User: The target is a DUF2442 domain-containing protein from Bacillota, and the binder is a nanobody. Here are the starting sequences.
Target: MLRPKVLDVKPLPDYKLLLLFDTGEKKIFDVMPYIKGSWYEKLKVPTVFQTVHVSGSTVVWADGQDIAPHELYDDSVPAV
Starting nanobody: DVQLVESGGGLVQAGGSLRVSCAASGRTDSIDAMGWFRQAPGKEREFVAAISLSDGSTYYADSVKGRFTISRDSAKNTVYLQMNSLKPEDTAVYYCAAPRIFFSSIPARANTYDYWGQGTQVTVSS

Folding the sequences together gives this model.
């Protein structure tokens, strides 16, 4: 996929992520729709949620949960 | 909606010092950092320094560490770049820049800066 690459991530309140892409775009991604089932429900714990970091072309939490790279860009909205 | 205006450029001898300033006006509450880039003839624009307006943290390119100091006057929405021990290779147009949102992990990436000044020329003679 030729989508912009994520360069940095900051966790925000309400299960949102502030993303910086290599195009300079700053976008907000809502994680809540992805928190389904026991594996992803662990992300509801604030100390777990705050472990998010960039890995390769996407973000990952310390326990190994990740987001598909294309969804990270496609499903995020411009930061205001 | 944010205007950045540089001043203080000029001609200086090698080994000398110069201070450049950048004044921000307009919707200055919409930016959270200010920084400096420079561009010499025939070269790509390069990062020099940045300061976070939220916590005052400073960031420097390796080529200027120990010689240049970035600082701010929050009351006047102004940042300064104090340039000491100047070298001929510091000759460039110096641009002030500011992002709407600052990512301190990547302070040197020019395309993350949303607002730019017109530039001020600094020339260091040998």
């Amino acid at each position: 996929m030729l989508r912009p690459k994520v360069l940095d991530v900051k966790p925000l309140p309400d299960y949102k992520l502030l993303l910086l892409f290599d195009t300079g775009e700053k976008k907000i991604f809502d994680v809540m729709p992805y928190i389904k089932g026991s594996w992803y429900e662990k992300l509801k714990v604030p100390t777990v949620f705050q472990t998010v970091h960039v890995s390769g072309s996407t973000v990952v939490w310390a326990d190994g949960q990740d987001i598909a790279p294309h969804e990270l860009y496609d499903d995020s909205v411009p930061a205001v | 909606d944010v205007q950045l205006v540089e001043s203080g450029g000029g001609l200086v001898q090698a080994g000398g010092s110069l201070r450049v300033s950048c004044a921000a006006s307009g919707r200055t509450d919409s930016i959270d950092a200010m920084g400096w880039f420079r561009q010499a003839p025939g070269k790509e624009r390069e990062f020099v320094a940045a300061i976070s307006l939220s916590d005052g943290s400073t960031y420097y390119a390796d080529s200027v560490k120990g010689r240049f100091t970035i600082s701010r006057d929050s009351a006047k929405n102004t940042v300064y770049l104090q340039m000491n021990s100047l070298k001929p290779e510091d000759t460039a147009v110096y641009y002030c820049a500011a992002p709407r949102i600052f990512f301190s992990s990547i302070p040197a990436r020019a395309n993350t800066y949303d607002y730019w000044g017109q530039g001020t020329q600094v020339t260091v003679s040998s």
What kind of site is the nanobody meant to hold?

Reply: It is a strand-rich patch with a greasy centre and charged edges. Leu7, Leu18, Leu19 and Leu20 supply the grease, Asp8, Lys10 and Lys26 the charge. A loop with Asp22 and Thr23 borders it, as do Ala79 and Val80 near the end of the chain. The nanobody reaches all this mainly with its long CDR3. Each structure and each effect on binding here is computed, judged from how a structure prediction model scored the interface, and none is measured. Numbers run sequentially along each chain, not by an antibody scheme.

User: Start with Asn111Asp, late in the nanobody's CDR3. What does it do?

Reply: This candidate is predicted to impair binding, so the starting design stays the running best. Asn111's side chain hydrogen-bonds to the backbone of the target's Asp22. With aspartate the model gives no pose it trusts, so the new contacts can't be read. A likely reason is charge: the mutation sets a negative side chain near the target's own negative Asp22.

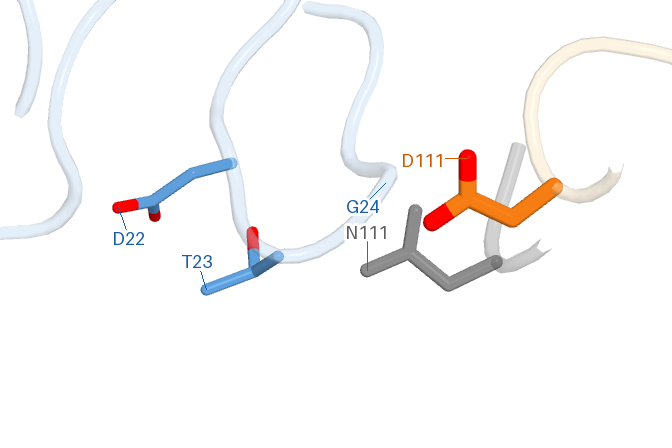
Close-up of Asn111Asp, with the old side chain in gray, the new one in orange and the target's Asp22, Thr23 and Gly24 in blue. In every panel, a dashed line is a polar contact in that particular model; some don't hold up in repeat predictions, and the text doesn't count them.

User: What about Asn111Glu, at the same position but with a longer side chain?

Reply: It is less likely to bind, by the model, and is not carried forward. The asparagine's hydrogen bond to the backbone of Asp22 is again the contact at stake, and again the variant's placement is too uncertain to show what replaces it. Glutamate brings the same negative charge as aspartate, so repulsion from Asp22 could account for both results.

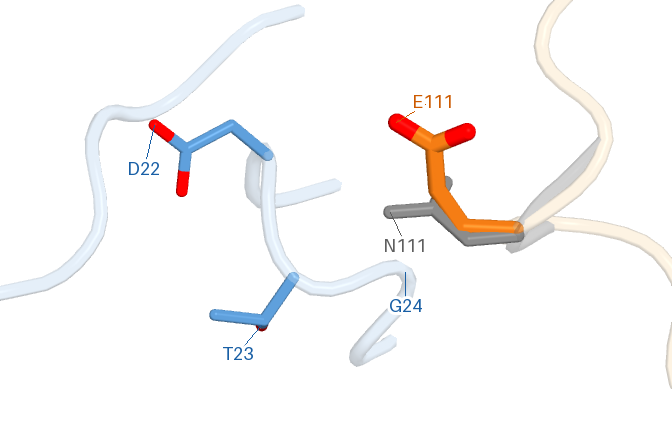
Close-up of Asn111Glu laid onto the earlier design's pose, with the target's Asp22, Thr23 and Gly24 drawn.

User: Now the early part of CDR3. How does Ile101Val fare?

Reply: It is expected to reduce affinity, and the running best is unchanged. Ile101 rests against the target's Leu18 and Lys26, and its backbone hydrogen-bonds to Lys26. The valine version has no reliable pose to compare. Valine is just as greasy but smaller, so it may fill the space beside Leu18 less well.

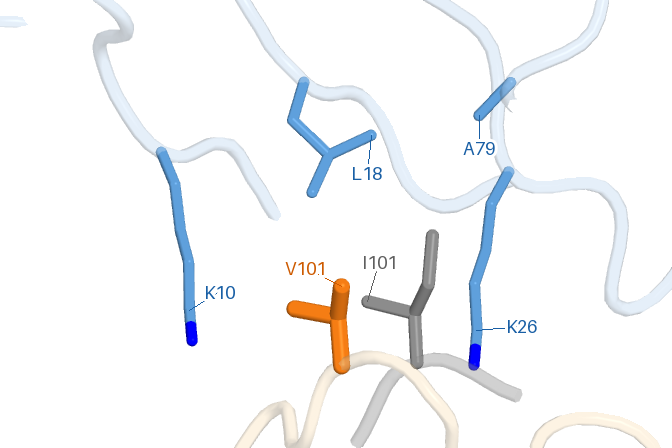
Close-up of Ile101Val, with the target's Lys10, Leu18, Lys26 and Ala79 drawn.

User: Thr112 is a small residue near the end of CDR3. What if it becomes a large aromatic one, Thr112Tyr?

Reply: The model predicts weaker binding for this candidate, and threonine stays. Thr112 lies against the target's Leu20, while its backbone hydrogen-bonds to Lys26. The prediction doesn't settle on a position for the tyrosine, so the fate of those contacts is unknown. Perhaps the ring is simply too big for a spot that a small side chain fills.

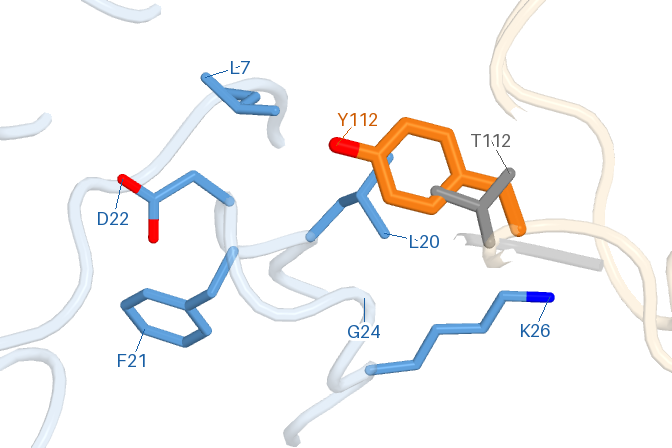
Close-up of Thr112Tyr, with the target's Leu7, Leu20, Phe21, Asp22, Gly24 and Lys26 drawn.

User: In the middle of CDR3, Ile106Tyr also brings in a tyrosine. Is the effect similar?

Reply: No, here binding is predicted to improve by a large margin, and Ile106Tyr joins the running best. Ile106 touches only the target's Leu7. Tyr106 covers both Leu7 and Leu20, and its side chain hydrogen-bonds to the backbone of Leu7. A hydrogen bond from the nanobody's Ser105 to the target's Asp8 disappears, yet the balance is strongly favorable. A broad aromatic ring with a polar end plausibly suits two leucines beside exposed backbone.

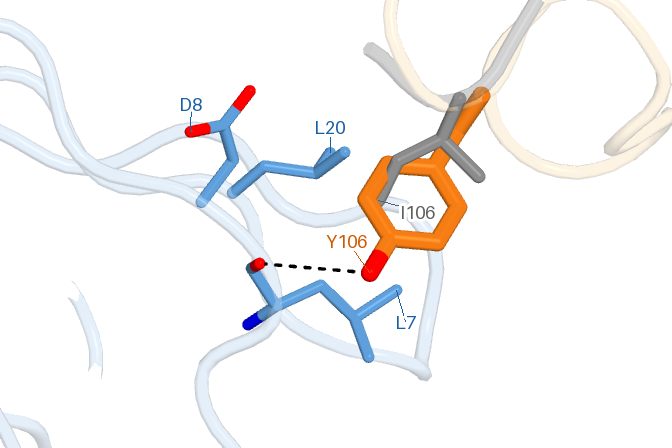
Close-up of Ile106Tyr, with the target's Leu7, Asp8 and Leu20 drawn.

User: With Tyr106 in place, back to position 101, this time going larger: Ile101Trp.

Reply: This one is predicted to impair binding, so Ile101 remains. The contacts alone don't explain it: Trp101 still sits against the target's Leu18 and Lys26, keeps the backbone hydrogen bond to Lys26 and even adds Ala79. Since the smaller valine also does worse, the position may favor a side chain of about isoleucine's size.

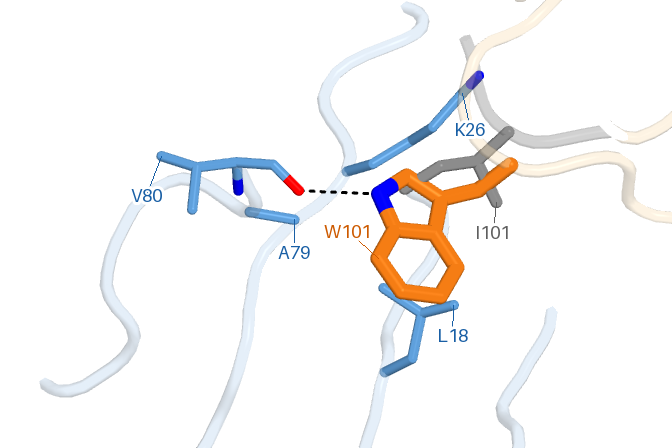
Close-up of Ile101Trp, with the target's Leu18, Lys26, Ala79 and Val80 drawn.

User: What happens away from CDR3, with Met34Thr in CDR1?

Reply: Predicted binding is about the same, and the mutation is not kept. Neither Met34 nor Thr34 makes a lasting contact with the target. That fits the flat result, as swapping a greasy side chain for a smaller polar one here leaves the interface without a direct loss.

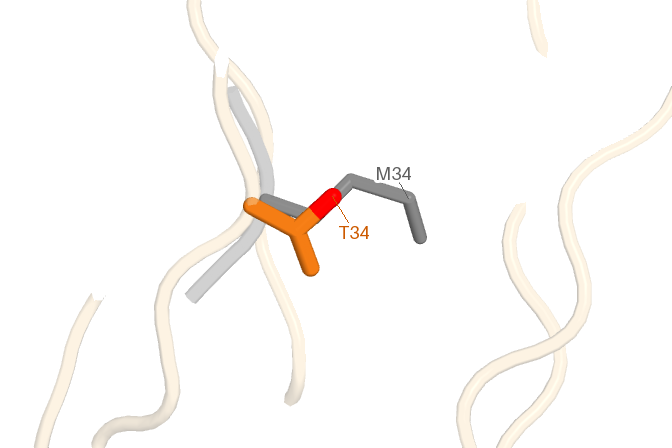
Close-up of Met34Thr, where no target residue is near enough to be drawn.

User: And Arg100Val, which takes a positive charge out of CDR3?

Reply: The model sees essentially no change in binding, and Arg100 stays. The arginine's side chain hydrogen-bonds to the backbone of the target's Val80, whereas Val100 makes greasy contact with Val80 instead. One kind of contact seems to stand in for the other.

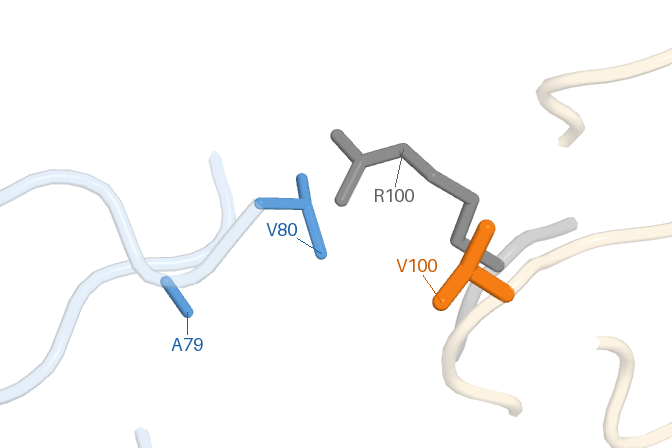
Close-up of Arg100Val, with the target's Ala79 and Val80 drawn.

User: Next door is Pro99, near the start of CDR3. What does Pro99Val do?

Reply: It is more likely to bind, by the model, and becomes part of the running best alongside Tyr106. The contacts don't explain why. Proline and valine both only graze the target's Lys26. Elsewhere, Ser105 regains its hydrogen bond to Asp8, but Ile101 loses its backbone bond to Lys26, and Asn111 loses a hydrogen bond to the backbone of Thr23 along with its contact with Gly24. Valine does lack proline's rigid ring, which may let the loop settle differently, though that is only a guess.

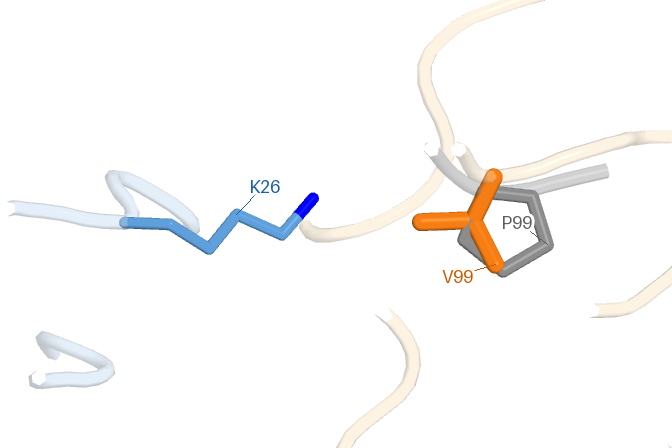
Close-up of Pro99Val, with the target's Lys26 drawn.

User: On that new background, how does Arg109Gln, late in CDR3, turn out?

Reply: It is expected to reduce affinity greatly, so the arginine stays. Arg109 lies along the target's Leu7, and its side chain hydrogen-bonds to the backbone of Asp22. Gln109 makes only slight contact with either residue. Ser105 also loses its bond to Asp8, and the contacts regained by Ile101 and Asn111 don't make up for this. Glutamine is shorter and uncharged, so it probably reaches less far and gives up a favorable charge near Asp22.

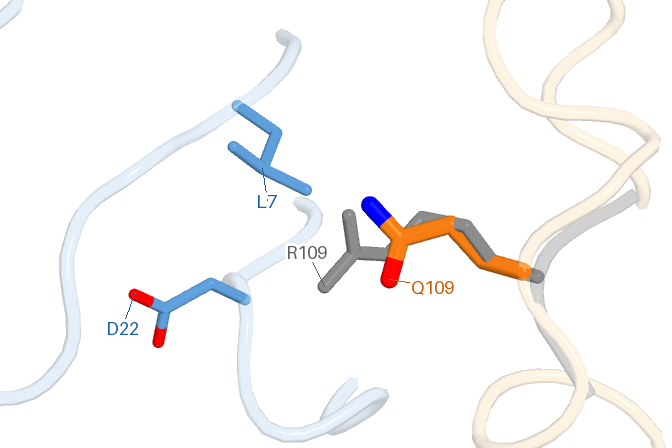
Close-up of Arg109Gln, with the target's Leu7 and Asp22 drawn.

User: Position 106 again: what does Tyr106Pro do?

Reply: A large predicted loss of binding follows, and Tyr106 is retained. In the running best, the tyrosine covers the target's Leu7 and Leu20. The proline candidate has no dependable pose, so its contacts remain unknown. Proline has no aromatic ring and is much smaller, which likely leaves the two leucines poorly covered.

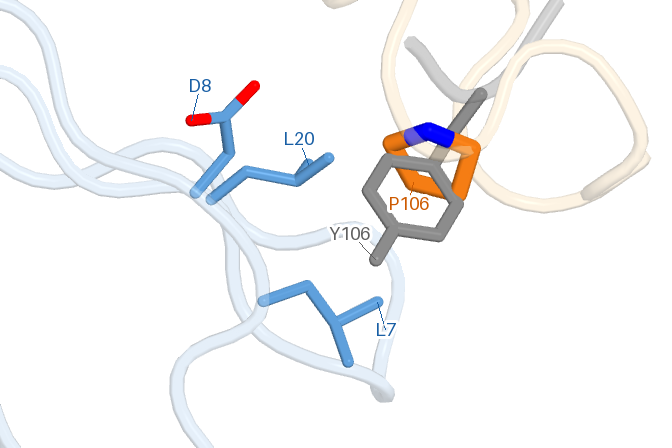
Close-up of Tyr106Pro, with the target's Leu7, Asp8 and Leu20 drawn.

User: Does Asp32Glu in CDR1 matter?

Reply: Hardly: predicted binding stays about level, and Asp32 is kept. Neither side chain holds a steady contact with the target, and both are negative. Ser105 does lose its hydrogen bond to Asp8 in this candidate, which suggests that this bond counts for little by itself.

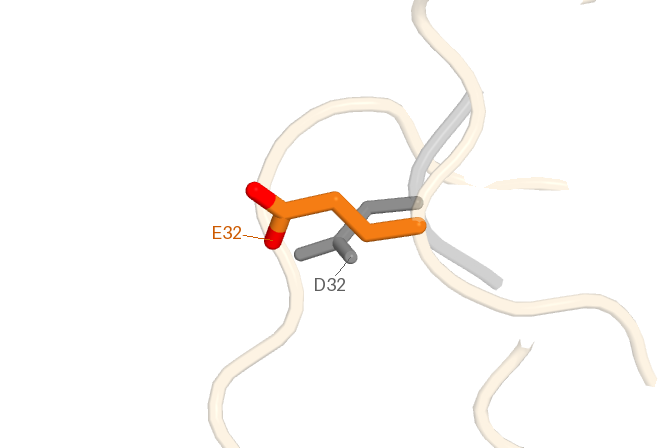
Close-up of Asp32Glu, where no target residue is near enough to be drawn.

User: Phe103 is an aromatic residue in CDR3. Would a flexible greasy one do, as in Phe103Met?

Reply: Not by this prediction, which has binding much impaired, so Phe103 stays. The phenylalanine touches the target's Asp8, Lys10, Leu18, Leu19, Leu20 and Lys26. Methionine keeps only Asp8, Leu18 and Leu20. Around it, the backbone bond from Phe102 to Lys10, the bond from Ser105 to Asp8 and the salt bridge from Asp114 to Lys26 all vanish, while Ile101 regains its backbone bond to Lys26. Methionine is greasy too, so the missing aromatic ring is the likelier problem.

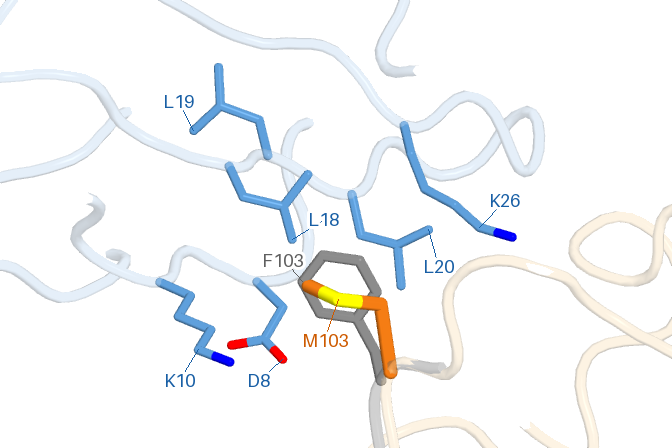
Close-up of Phe103Met, with the target's Asp8, Lys10, Leu18, Leu19, Leu20 and Lys26 drawn.

User: What if position 106 carries a long charged chain, Tyr106Lys?

Reply: Binding is predicted to weaken, though less drastically than with proline, and the running best holds. Lys106 still lies against the target's Leu20 but gives up Leu7. A charged chain without a ring is probably a poorer partner for two leucines than tyrosine is.

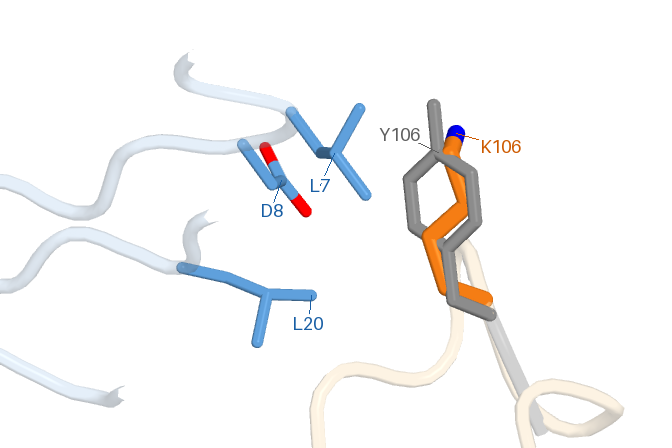
Close-up of Tyr106Lys, with the target's Leu7, Asp8 and Leu20 drawn.

User: And Phe103Gly, which removes that side chain altogether?

Reply: This candidate is far less likely to bind, by the model, and is dropped. Phe103 spans the leucines and reaches Asp8, Lys10 and Lys26 on the target. For glycine the model offers no trustworthy arrangement. With no side chain to cover the greasy centre, a large loss is unsurprising.

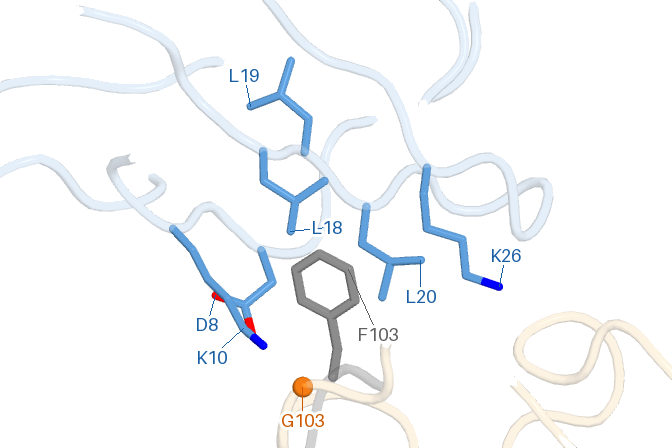
Close-up of Phe103Gly laid onto the earlier design's pose, with the target's Asp8, Lys10, Leu18, Leu19, Leu20 and Lys26 drawn.

User: What about Arg100Lys, which keeps the positive charge?

Reply: No real change in binding is predicted, and Arg100 stays in the running best. Arginine and lysine alike only brush the target's Val80 in these poses. Like the valine result, this points to a tolerant position.

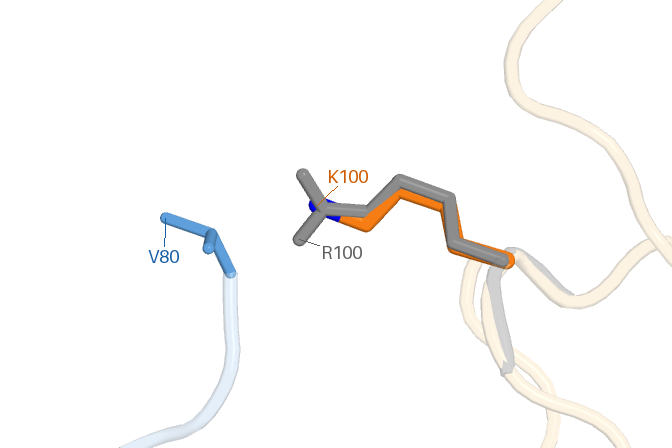
Close-up of Arg100Lys, with the target's Val80 drawn.

User: Which design comes out on top, then?

Reply: The best design carries two mutations, Ile106Tyr and Pro99Val, and is predicted to bind far better than the starting nanobody. The model is confident of its interface.
Final nanobody: DVQLVESGGGLVQAGGSLRVSCAASGRTDSIDAMGWFRQAPGKEREFVAAISLSDGSTYYADSVKGRFTISRDSAKNTVYLQMNSLKPEDTAVYYCAAVRIFFSSYPARANTYDYWGQGTQVTVSS

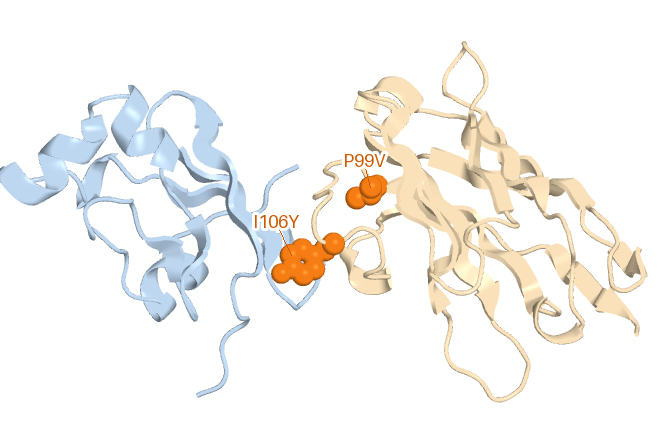
The whole final complex, with the target in pale blue, the nanobody in pale orange and the side chains that differ from the start, Val99 and Tyr106, as orange spheres.

User: What does this target want from a binder?

Reply: The predictions favor an aromatic core in CDR3. Phe103 should stay phenylalanine, spread over Leu18, Leu19 and Leu20, since methionine and glycine both cost a great deal. Position 106 favors tyrosine over Leu7 and Leu20; isoleucine, lysine and proline all do worse.

Around that core, size and charge matter. Position 101 favors isoleucine over smaller valine or larger tryptophan, and position 112 favors small threonine over tyrosine. Near Asp22, the predictions favor a neutral asparagine at 111 and a long, positive arginine at 109, so avoid acids at the first and a shorter, uncharged glutamine at the second. Asp114 pairs with Lys26 in the final model, a sensible match of charges, but no mutation tests it directly.

Valine at 99 is favored over proline for reasons the contacts don't show, and only with Tyr106 already present. Position 100 tolerates arginine, lysine or valine, and the changes tried at 32 and 34 in CDR1 make little difference, so the predictions put the weight on CDR3.